Student: The target is a DUF3806 domain-containing protein from Herpetosiphonaceae, possibly just one domain of it: MSQQQNIVAGLEHLAQHFVRSVQSQLGIELEYNHVAVKWLNTYIEQIRPNYEPEQVPPNLVQSLGAFLGACIIANYGGRWGHEHESNDWGIALPVQGGDIWVYPFNKVYKHIAAGEEHSVRMFYEAIPNLIDPSRNWGGPQDIELTT

The starting design is a minibinder of 78 residues: DLLEELKKEFFDFVLEEMSKKGKSRNFFDLRKMSEEELEEMMKKFFKKVKKKYGLSPEEAEKFFEEVFKYFEGIFVEN

Modelled complex:
């Protein structure tokens, strides 16, 4: 497998590890769906007061972001990839004329560090509108939603 | 499928072992593992797995080889 395919496989395992951890520790059965994203949003709201922005653990962001990304792929499609311009891992969502990139790790970090105005739920729920073929892309609001 | 279950269990085992050693559980740091470190982790894991699933020596050798080759790509950066 290529290096990118190996990283994607690792991210998929990380998302599954999060699901098993939540089941084991909290007794909650998560699937990759809208209900789980609503739960994730509430979970982040509960834990974020414990962290200053510079103290948000990278492993926490990675686990939650991999899970959020798994929910996006399962319900809206796309694939994990590394976008060269941003030099970051994200999800390429196919649209007419190319790909639109969203960044679940960055969104998780912003929600924890900066608060509910960067809600992972709002980010997730906006994706159907982002991939709507009738939409005109490129506005500042689109940039804020994807990052 | 037992192979797929073992892959899930080994990934979890690696994360737990790194936490016990005080190392970061950061996924991208895990990709810096040497082949020797991966083999050591695999030996520890398979001591538990042989007993848990009652594996014959032949089954254990087969699964060890398959799981090691799979995770070599994931944890050992080349």
């Amino acid at each position: 497998m290529s290096q990118q395919q190996n990283i994607v496989a690792g991210l998929e395992h990380l998302a599954q590890h999060f699901v098993r951890s939540v089941q084991s520790q909290l007794g909650i059965e998560l699937e990759y769906n809208h209900v789980a994203v609503k739960w994730l949003n509430t979970y982040i709201e509960q834990i974020r007061p414990n962290y200053e922005p510079e103290q948000v653990p990278p492993n926490l962001v990675q686990s939650l972001g991999a899970f959020l990304g798994a929910c996006i792929i399962a319900n809206y499609g796309g694939r994990w990839g590394h976008e060269h311009e941003s030099n970051d891992w994200g999800i390429a969502l196919p649209v007419q004329g190319g790909d639109i990139w969203v960044y679940p790790f960055n969104k998780v970090y912003k929600h924890i560090a900066a608060g509910e105005e960067h809600s992972v739920r709002m980010f997730y729920e906006a994706i159907p509108n982002l991939i709507d073929p009738s939409r005109n892309w490129g506005g500042p609001q689109d940039i804020e939603l994807t990052t | 499928d037992l192979l797929e279950e073992l892959k899930k269990e080994f990934f979890d085992f690696v994360l737990e072992e790194m936490s016990k050693k005080g190392k970061s559980r950061n996924f991208f740091d895990l990709r810096k593992m040497s082949e020797e470190e991966l083999e050591e982790m695999m030996k520890k894991f398979f001591k538990k797995v042989k007993k848990k699933y009652g594996l014959s020596p032949e089954e254990a050798e087969k699964f060890f080889e398959e799981v090691f080759k799979y995770f070599e790509g994931i944890f050992v950066e080349n």

Where do they meet?

Tutor: The structures and binding effects here are all inferred by computation, not observed. The site is mostly helical. From binder helix 1, F11 rests against target H13, L14 and H17, while D12 and L15 meet target H17, and D12 forms a salt bridge with target R20. Binder N26, in a loop, hydrogen-bonds to target Q62. From helix 2, F27, F28 and R31 cover target I7, G10, L11, Q62 and W89. From helix 4, Y70 and F71 meet target H13, and G73 and I74 lie by target N6.

Student: What happens with F11A and R31T?

Tutor: Predicted binding is much weaker, so the start remains the working design. Alanine removes the ring that lies against target H13, L14 and H17, and threonine has less reach toward target I7 than arginine. Lost packing is a plausible cause, but the mutant has no reliable placement, and the substitutions cannot be judged separately.

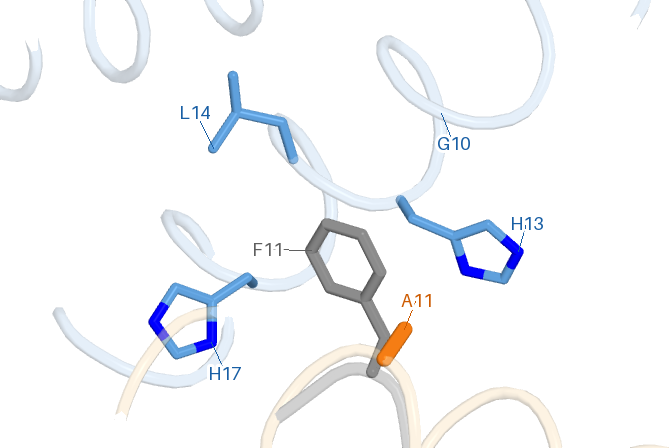
Binder F11A is shown with the old side chain in gray, the new one in orange, and target G10, H13, L14 and H17 in blue. Only one of the repeated predictions is pictured each time, with dashes for its possible hydrogen bonds; some don't hold up in repeat predictions, and the text doesn't count them.

Student: What about K8Q with L15N, both in helix 1?

Tutor: The pair scores far below the working design and is dropped. Binder K8 only grazes target R20, whereas L15 sits against target H17. Polar asparagine may be a poor replacement for leucine beside that ring, although the new contacts are too uncertain to tell.

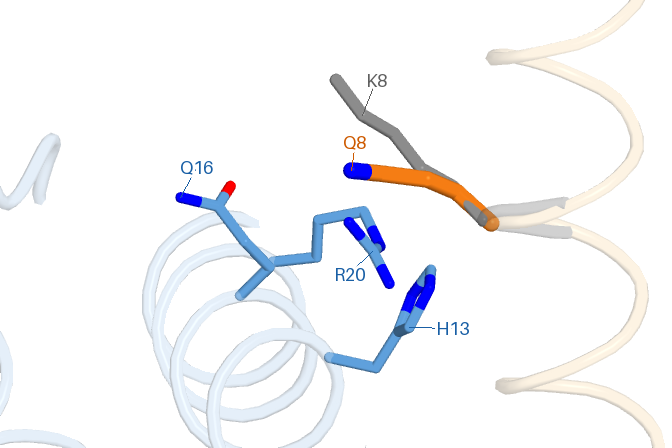
Binder K8Q is overlaid on the earlier pose, near target H13, Q16 and R20.

Student: And I74V, in helix 4?

Tutor: It is predicted to impair binding, so I74 stays. Isoleucine fits against target N6 and A9, while valine only brushes N6 and G10. Being one carbon smaller, it probably falls short of this surface of small residues.

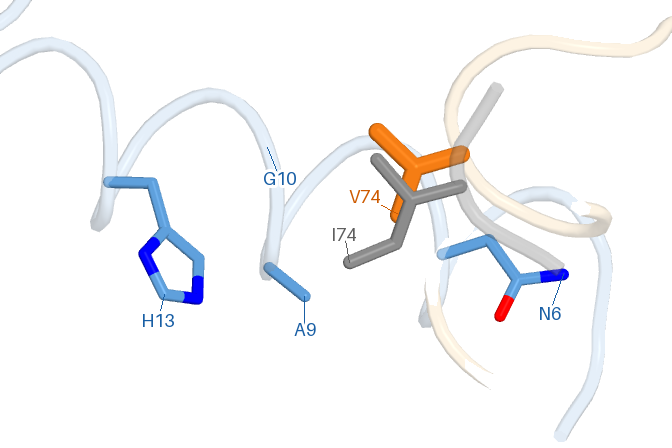
Binder I74V appears with target N6, A9, G10 and H13.

Student: How does F27L fare?

Tutor: Predicted binding is stronger, and this mutant becomes the working design. Leucine keeps both the packing against target G10 and L11 and the backbone hydrogen bond to target Q62. Next door in helix 2, binder F28 trades its contact with target Q62 for one with I7. The smaller side chain may let that neighboring ring settle against a more hydrophobic partner.

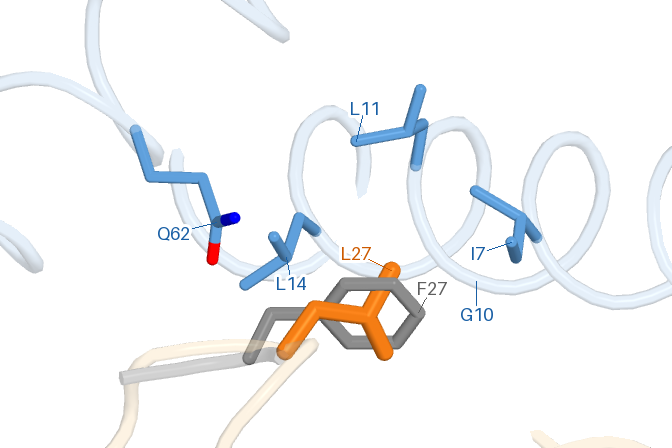
Binder F27L is drawn among target I7, G10, L11, L14 and Q62.

Student: What does N26L do in the loop?

Tutor: It is computed to be highly unfavorable and is set aside. In the working design, binder N26 now lightly touches target P58, N59 and Q62. Leucine keeps only a faint contact with N59, and binder K8 loses its packing against target R20. That distant loss suggests that the binder shifts to accommodate leucine in this sequence.

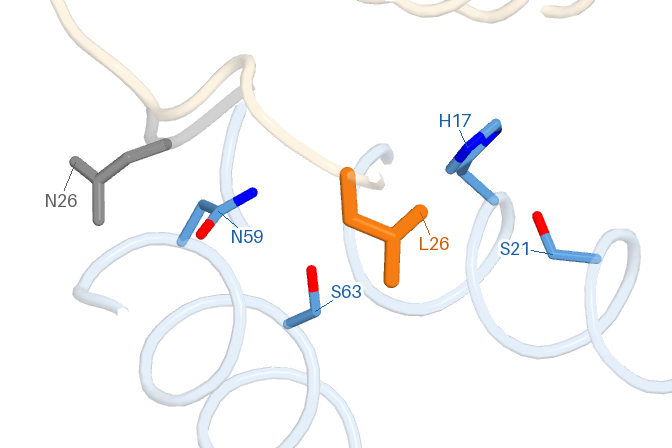
Binder N26L is shown with target H17, S21, N59 and S63, the old binder overlaid on the new pose.

Student: Suppose S19E, R31M and K69N come together.

Tutor: Predicted binding is much weaker, and the working design stands. Binder positions 19 and 69, in helices 1 and 4, have no lasting target contact before or after, and methionine lies against target I7 as arginine does. All three substitutions make the binder more negative, but the contacts do not explain the result.

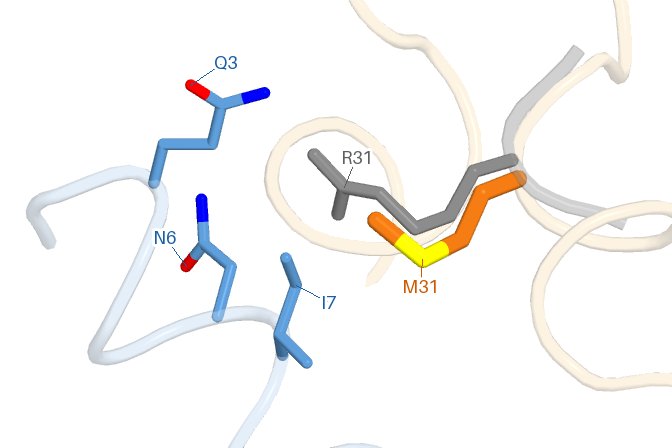
Binder R31M appears beside target Q3, N6 and I7.

Student: And R31E with F71W?

Tutor: This mutant scores far below the working design and is discarded. Binder R31 lies against target I7, and F71 skims target H13. One substitution reverses a charge and the other enlarges a ring. With no dependable pose afterward, either could be responsible.

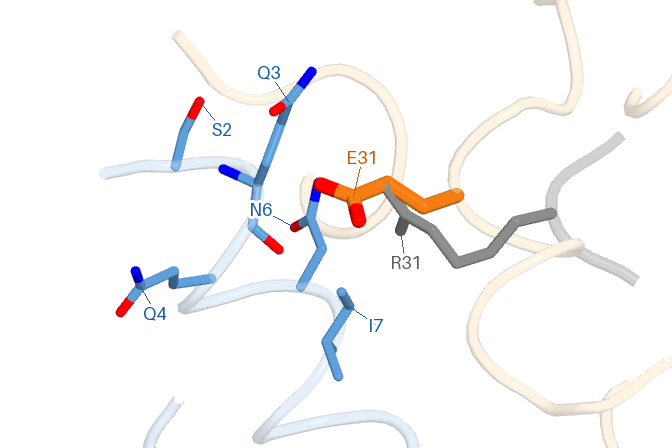
Binder R31E is drawn with target S2, Q3, Q4, N6 and I7.

Student: What about F71S and G73E, both in helix 4?

Tutor: They are predicted to impair binding severely, so neither is kept. Serine removes the ring near target H13. Glutamate adds bulk and charge where the backbone of binder G73 hydrogen-bonds to target N6, and may crowd that close approach. The mutant cannot be placed reliably, so both explanations are tentative.

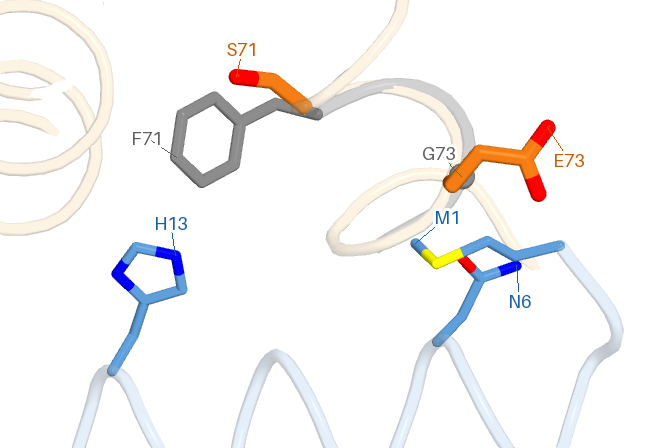
Binder G73E and F71S are overlaid on the earlier pose, with target M1, N6 and H13.

Student: How do K8W and L27S compare?

Tutor: Predicted binding is far weaker, and the working design is unchanged. In it, binder K8 leans on target R20, and L27 covers target G10 and L11. Small, polar serine seems ill suited to that nonpolar patch, and tryptophan may be too bulky by R20, but no trustworthy pose emerges to separate these ideas.

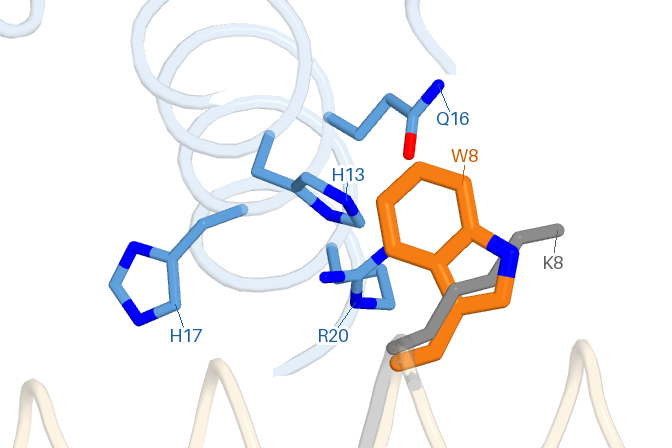
Binder K8W is superimposed on the earlier pose, near target H13, Q16, H17 and R20.

Student: What does F71W do alone?

Tutor: It is computed to be strongly unfavorable, so F71 stays. Phenylalanine makes only slight contact with target H13, yet tryptophan leaves the complex without a convincing arrangement. Perhaps the larger ring does not fit there or disturbs the binder's own packing. This substitution could account for the result with R31E, whose own effect remains unknown.

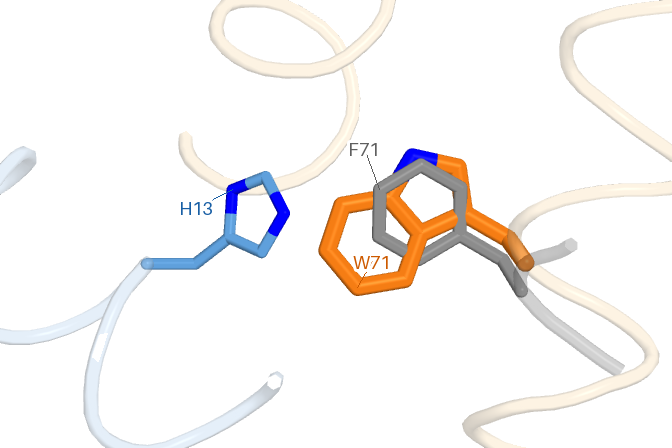
Binder F71W is shown beside target H13.

Student: And S19E, K20R and R25T together?

Tutor: They are predicted to improve binding, and all three enter the working design. Binder positions 19 and 20, in helix 1, make no sustained target contact in either form. In the loop, R25 only grazes target N59 and Q62, whereas T25 hydrogen-bonds to N59. A short polar residue may suit those amides better, though its contribution is not isolated. S19E is evidently tolerable in this company.

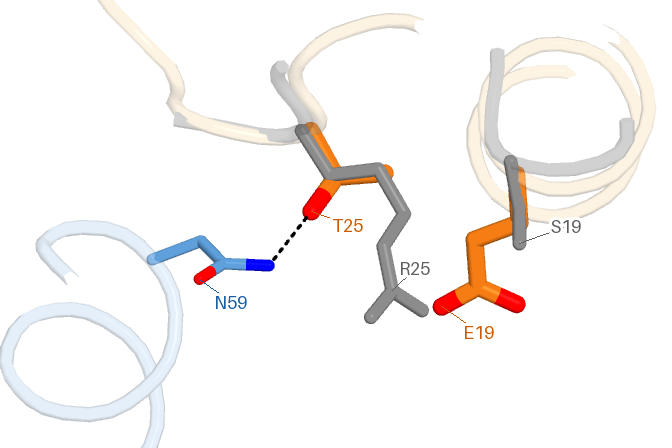
Binder R25T and S19E appear with target N59.

Student: What comes of K8G with N78Q?

Tutor: This mutant scores above the working design and replaces it. Binder K8 presses against target R20, bringing two positive charges close together. Glycine removes the lysine's charge and only lightly touches target H13 and R20. Relief of repulsion is a reasonable inference, even though glycine usually costs helix stability. Binder position 78, at the chain's end, has no persistent contact either way, but N78Q may still contribute.

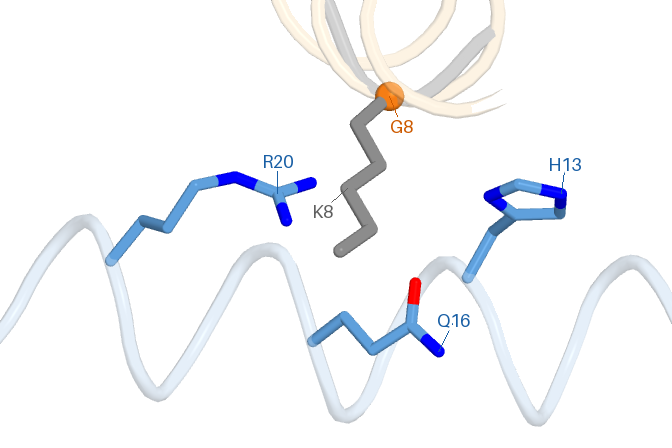
Binder K8G is drawn with target H13, Q16 and R20.

Student: How about F71N?

Tutor: Predicted binding is weaker, so phenylalanine is retained. In the current working design its ring rests against target H13, while asparagine makes no lasting contact. The small amide probably cannot replace a broad aromatic face against histidine.

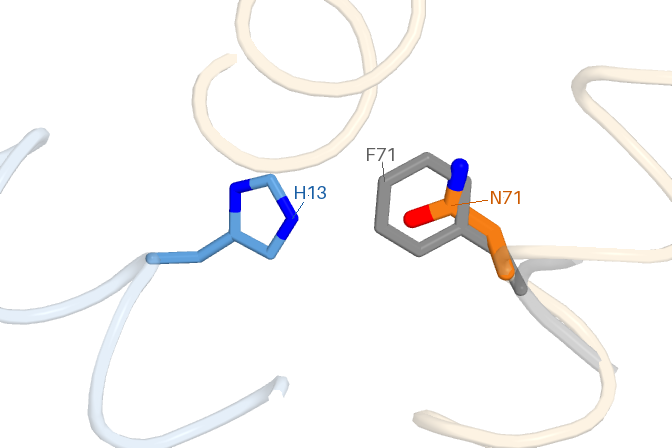
Binder F71N appears next to target H13.

Student: What happens with D12K, R31D and F71Y?

Tutor: The combination is computed to be very unfavorable and is dropped. Binder D12 packs against and hydrogen-bonds to target H17, and pairs with positively charged target R20, which lysine would be expected to repel. Aspartate at 31 offers little nonpolar surface to target I7, and tyrosine adds a hydroxyl to the ring that meets target H13. The mutant's placement is uncertain, and no single substitution can be blamed.

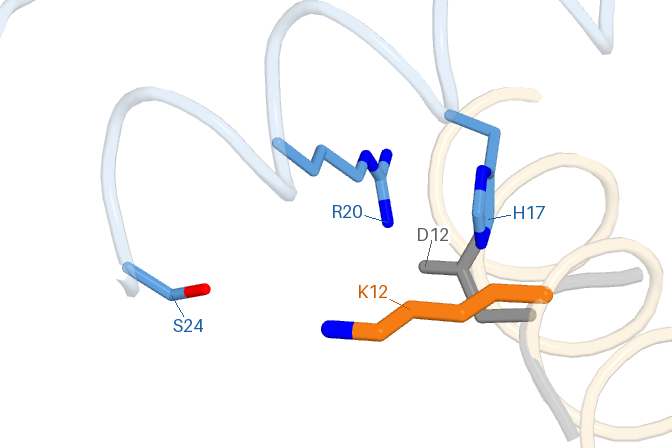
Binder D12K is shown with target H17, R20 and S24.

Student: And N26L on the present working design?

Tutor: Predicted binding is stronger, and the substitution is carried forward. Where asparagine only brushes target P58, N59 and Q62, leucine packs against all three. Binder T25 exchanges its hydrogen bond to target N59 for a backbone one to Q62, and binder L27 now also reaches target L14.

The same substitution scores far below the earlier working design, so context matters. The two backgrounds differ by K8G, S19E, K20R, R25T and N78Q. The adjacent T25 may help the loop seat leucine, but that is not tested separately.

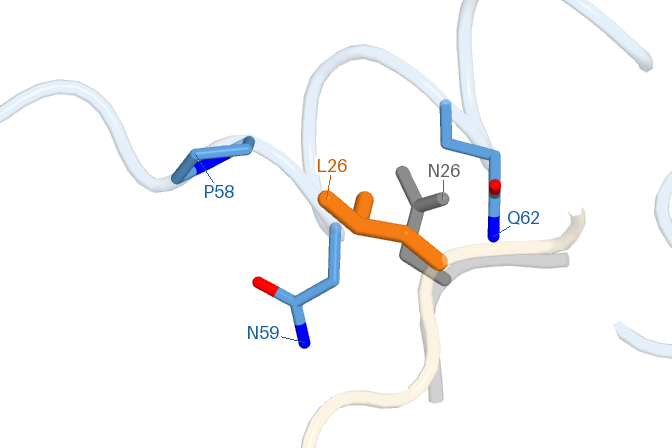
Binder N26L is drawn with target P58, N59 and Q62.

Student: What about L27A with F28L?

Tutor: The pair is predicted to impair binding greatly and is not kept. Binder L27 covers target G10, L11 and L14 and makes a backbone hydrogen bond to Q62; alanine retains just a slight touch on Q62. At binder position 28, contacts move from target I7 and W89 to Q62 and F105, and binder L26 loses its packing against Q62. Shrinking both side chains appears to undo much of helix 2's hydrophobic fit.

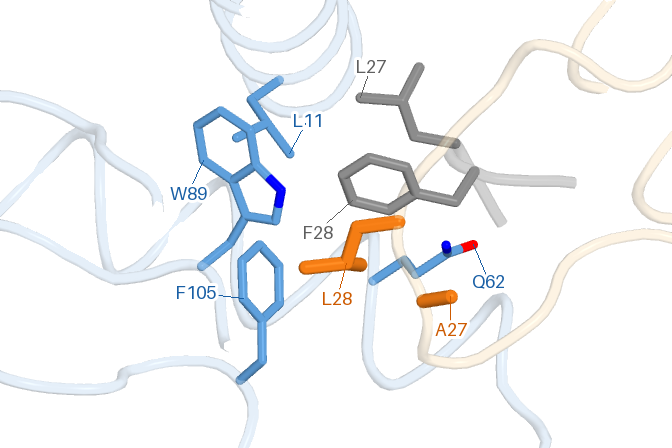
Binder L27A and F28L appear with target L11, Q62, W89 and F105, the old binder overlaid on the new pose.

Student: And F71D?

Tutor: It scores far below the working design, which keeps F71. The ring that lies against target H13 is gone, and no reliable pose is found. Aspartate may add the cost of partly burying a charge, which would fit its faring worse than neutral asparagine, although the backgrounds differ.

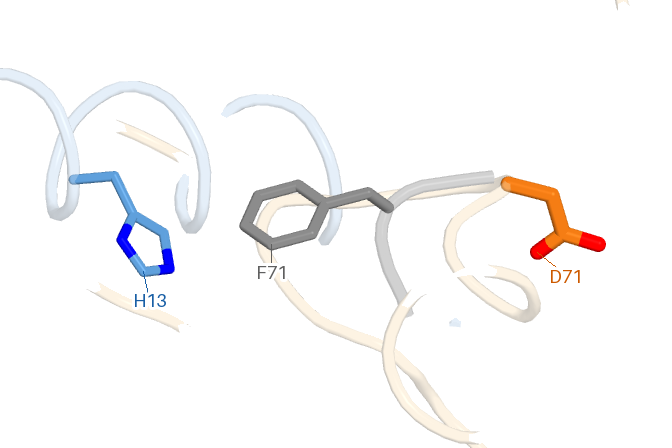
Binder F71D is overlaid on the earlier pose beside target H13.

Student: Which design is best overall?

Tutor: The one carrying K8G, S19E, K20R, R25T, N26L, F27L and N78Q. Its predicted binding is far stronger than the start's, and its interface is modelled with confidence: DLLEELKGEFFDFVLEEMERKGKSTLLFDLRKMSEEELEEMMKKFFKKVKKKYGLSPEEAEKFFEEVFKYFEGIFVEQ

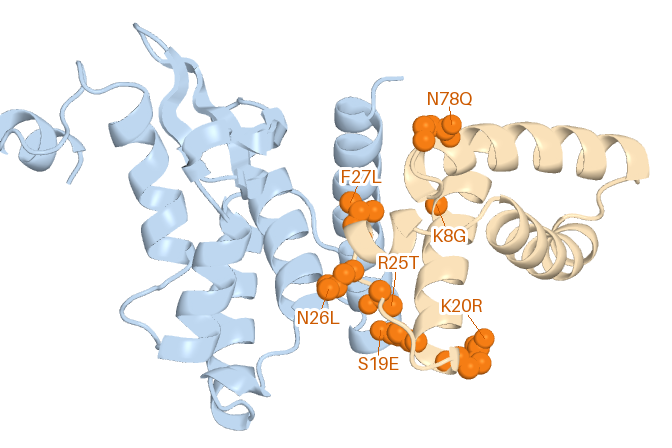
The whole final complex is shown with the target in pale blue, the binder in pale orange, and side chains that differ from the start as orange spheres.

Student: So what does this target want from a binder?

Tutor: The predictions favor a hydrophobic stretch across the binder's loop and helix 2: L26 against target P58, N59 and Q62, L27 against target G10, L11 and L14, and F28 against target I7 and W89. Leucine is preferred to phenylalanine at 27, while leucine at 26 is favored only in the later background, which includes T25.

In helix 1, they favor keeping nonpolar F11 and L15 by target H17, and acidic D12 by target R20, probably with no positive charge at binder position 8. In helix 4, they favor phenylalanine at 71, joining Y70 against target H13, and isoleucine over valine at 74, by target A9. The best design also keeps R31 against target I7 and G73 by target N6, though neither is varied alone.

The clearest things to avoid are tryptophan, asparagine and aspartate at binder position 71. With less certainty, because those substitutions come in combinations, the predictions also disfavor small or polar replacements at 11, 15, 27 and 28, charge reversal at 12 or 31, and a bulky acid at 73.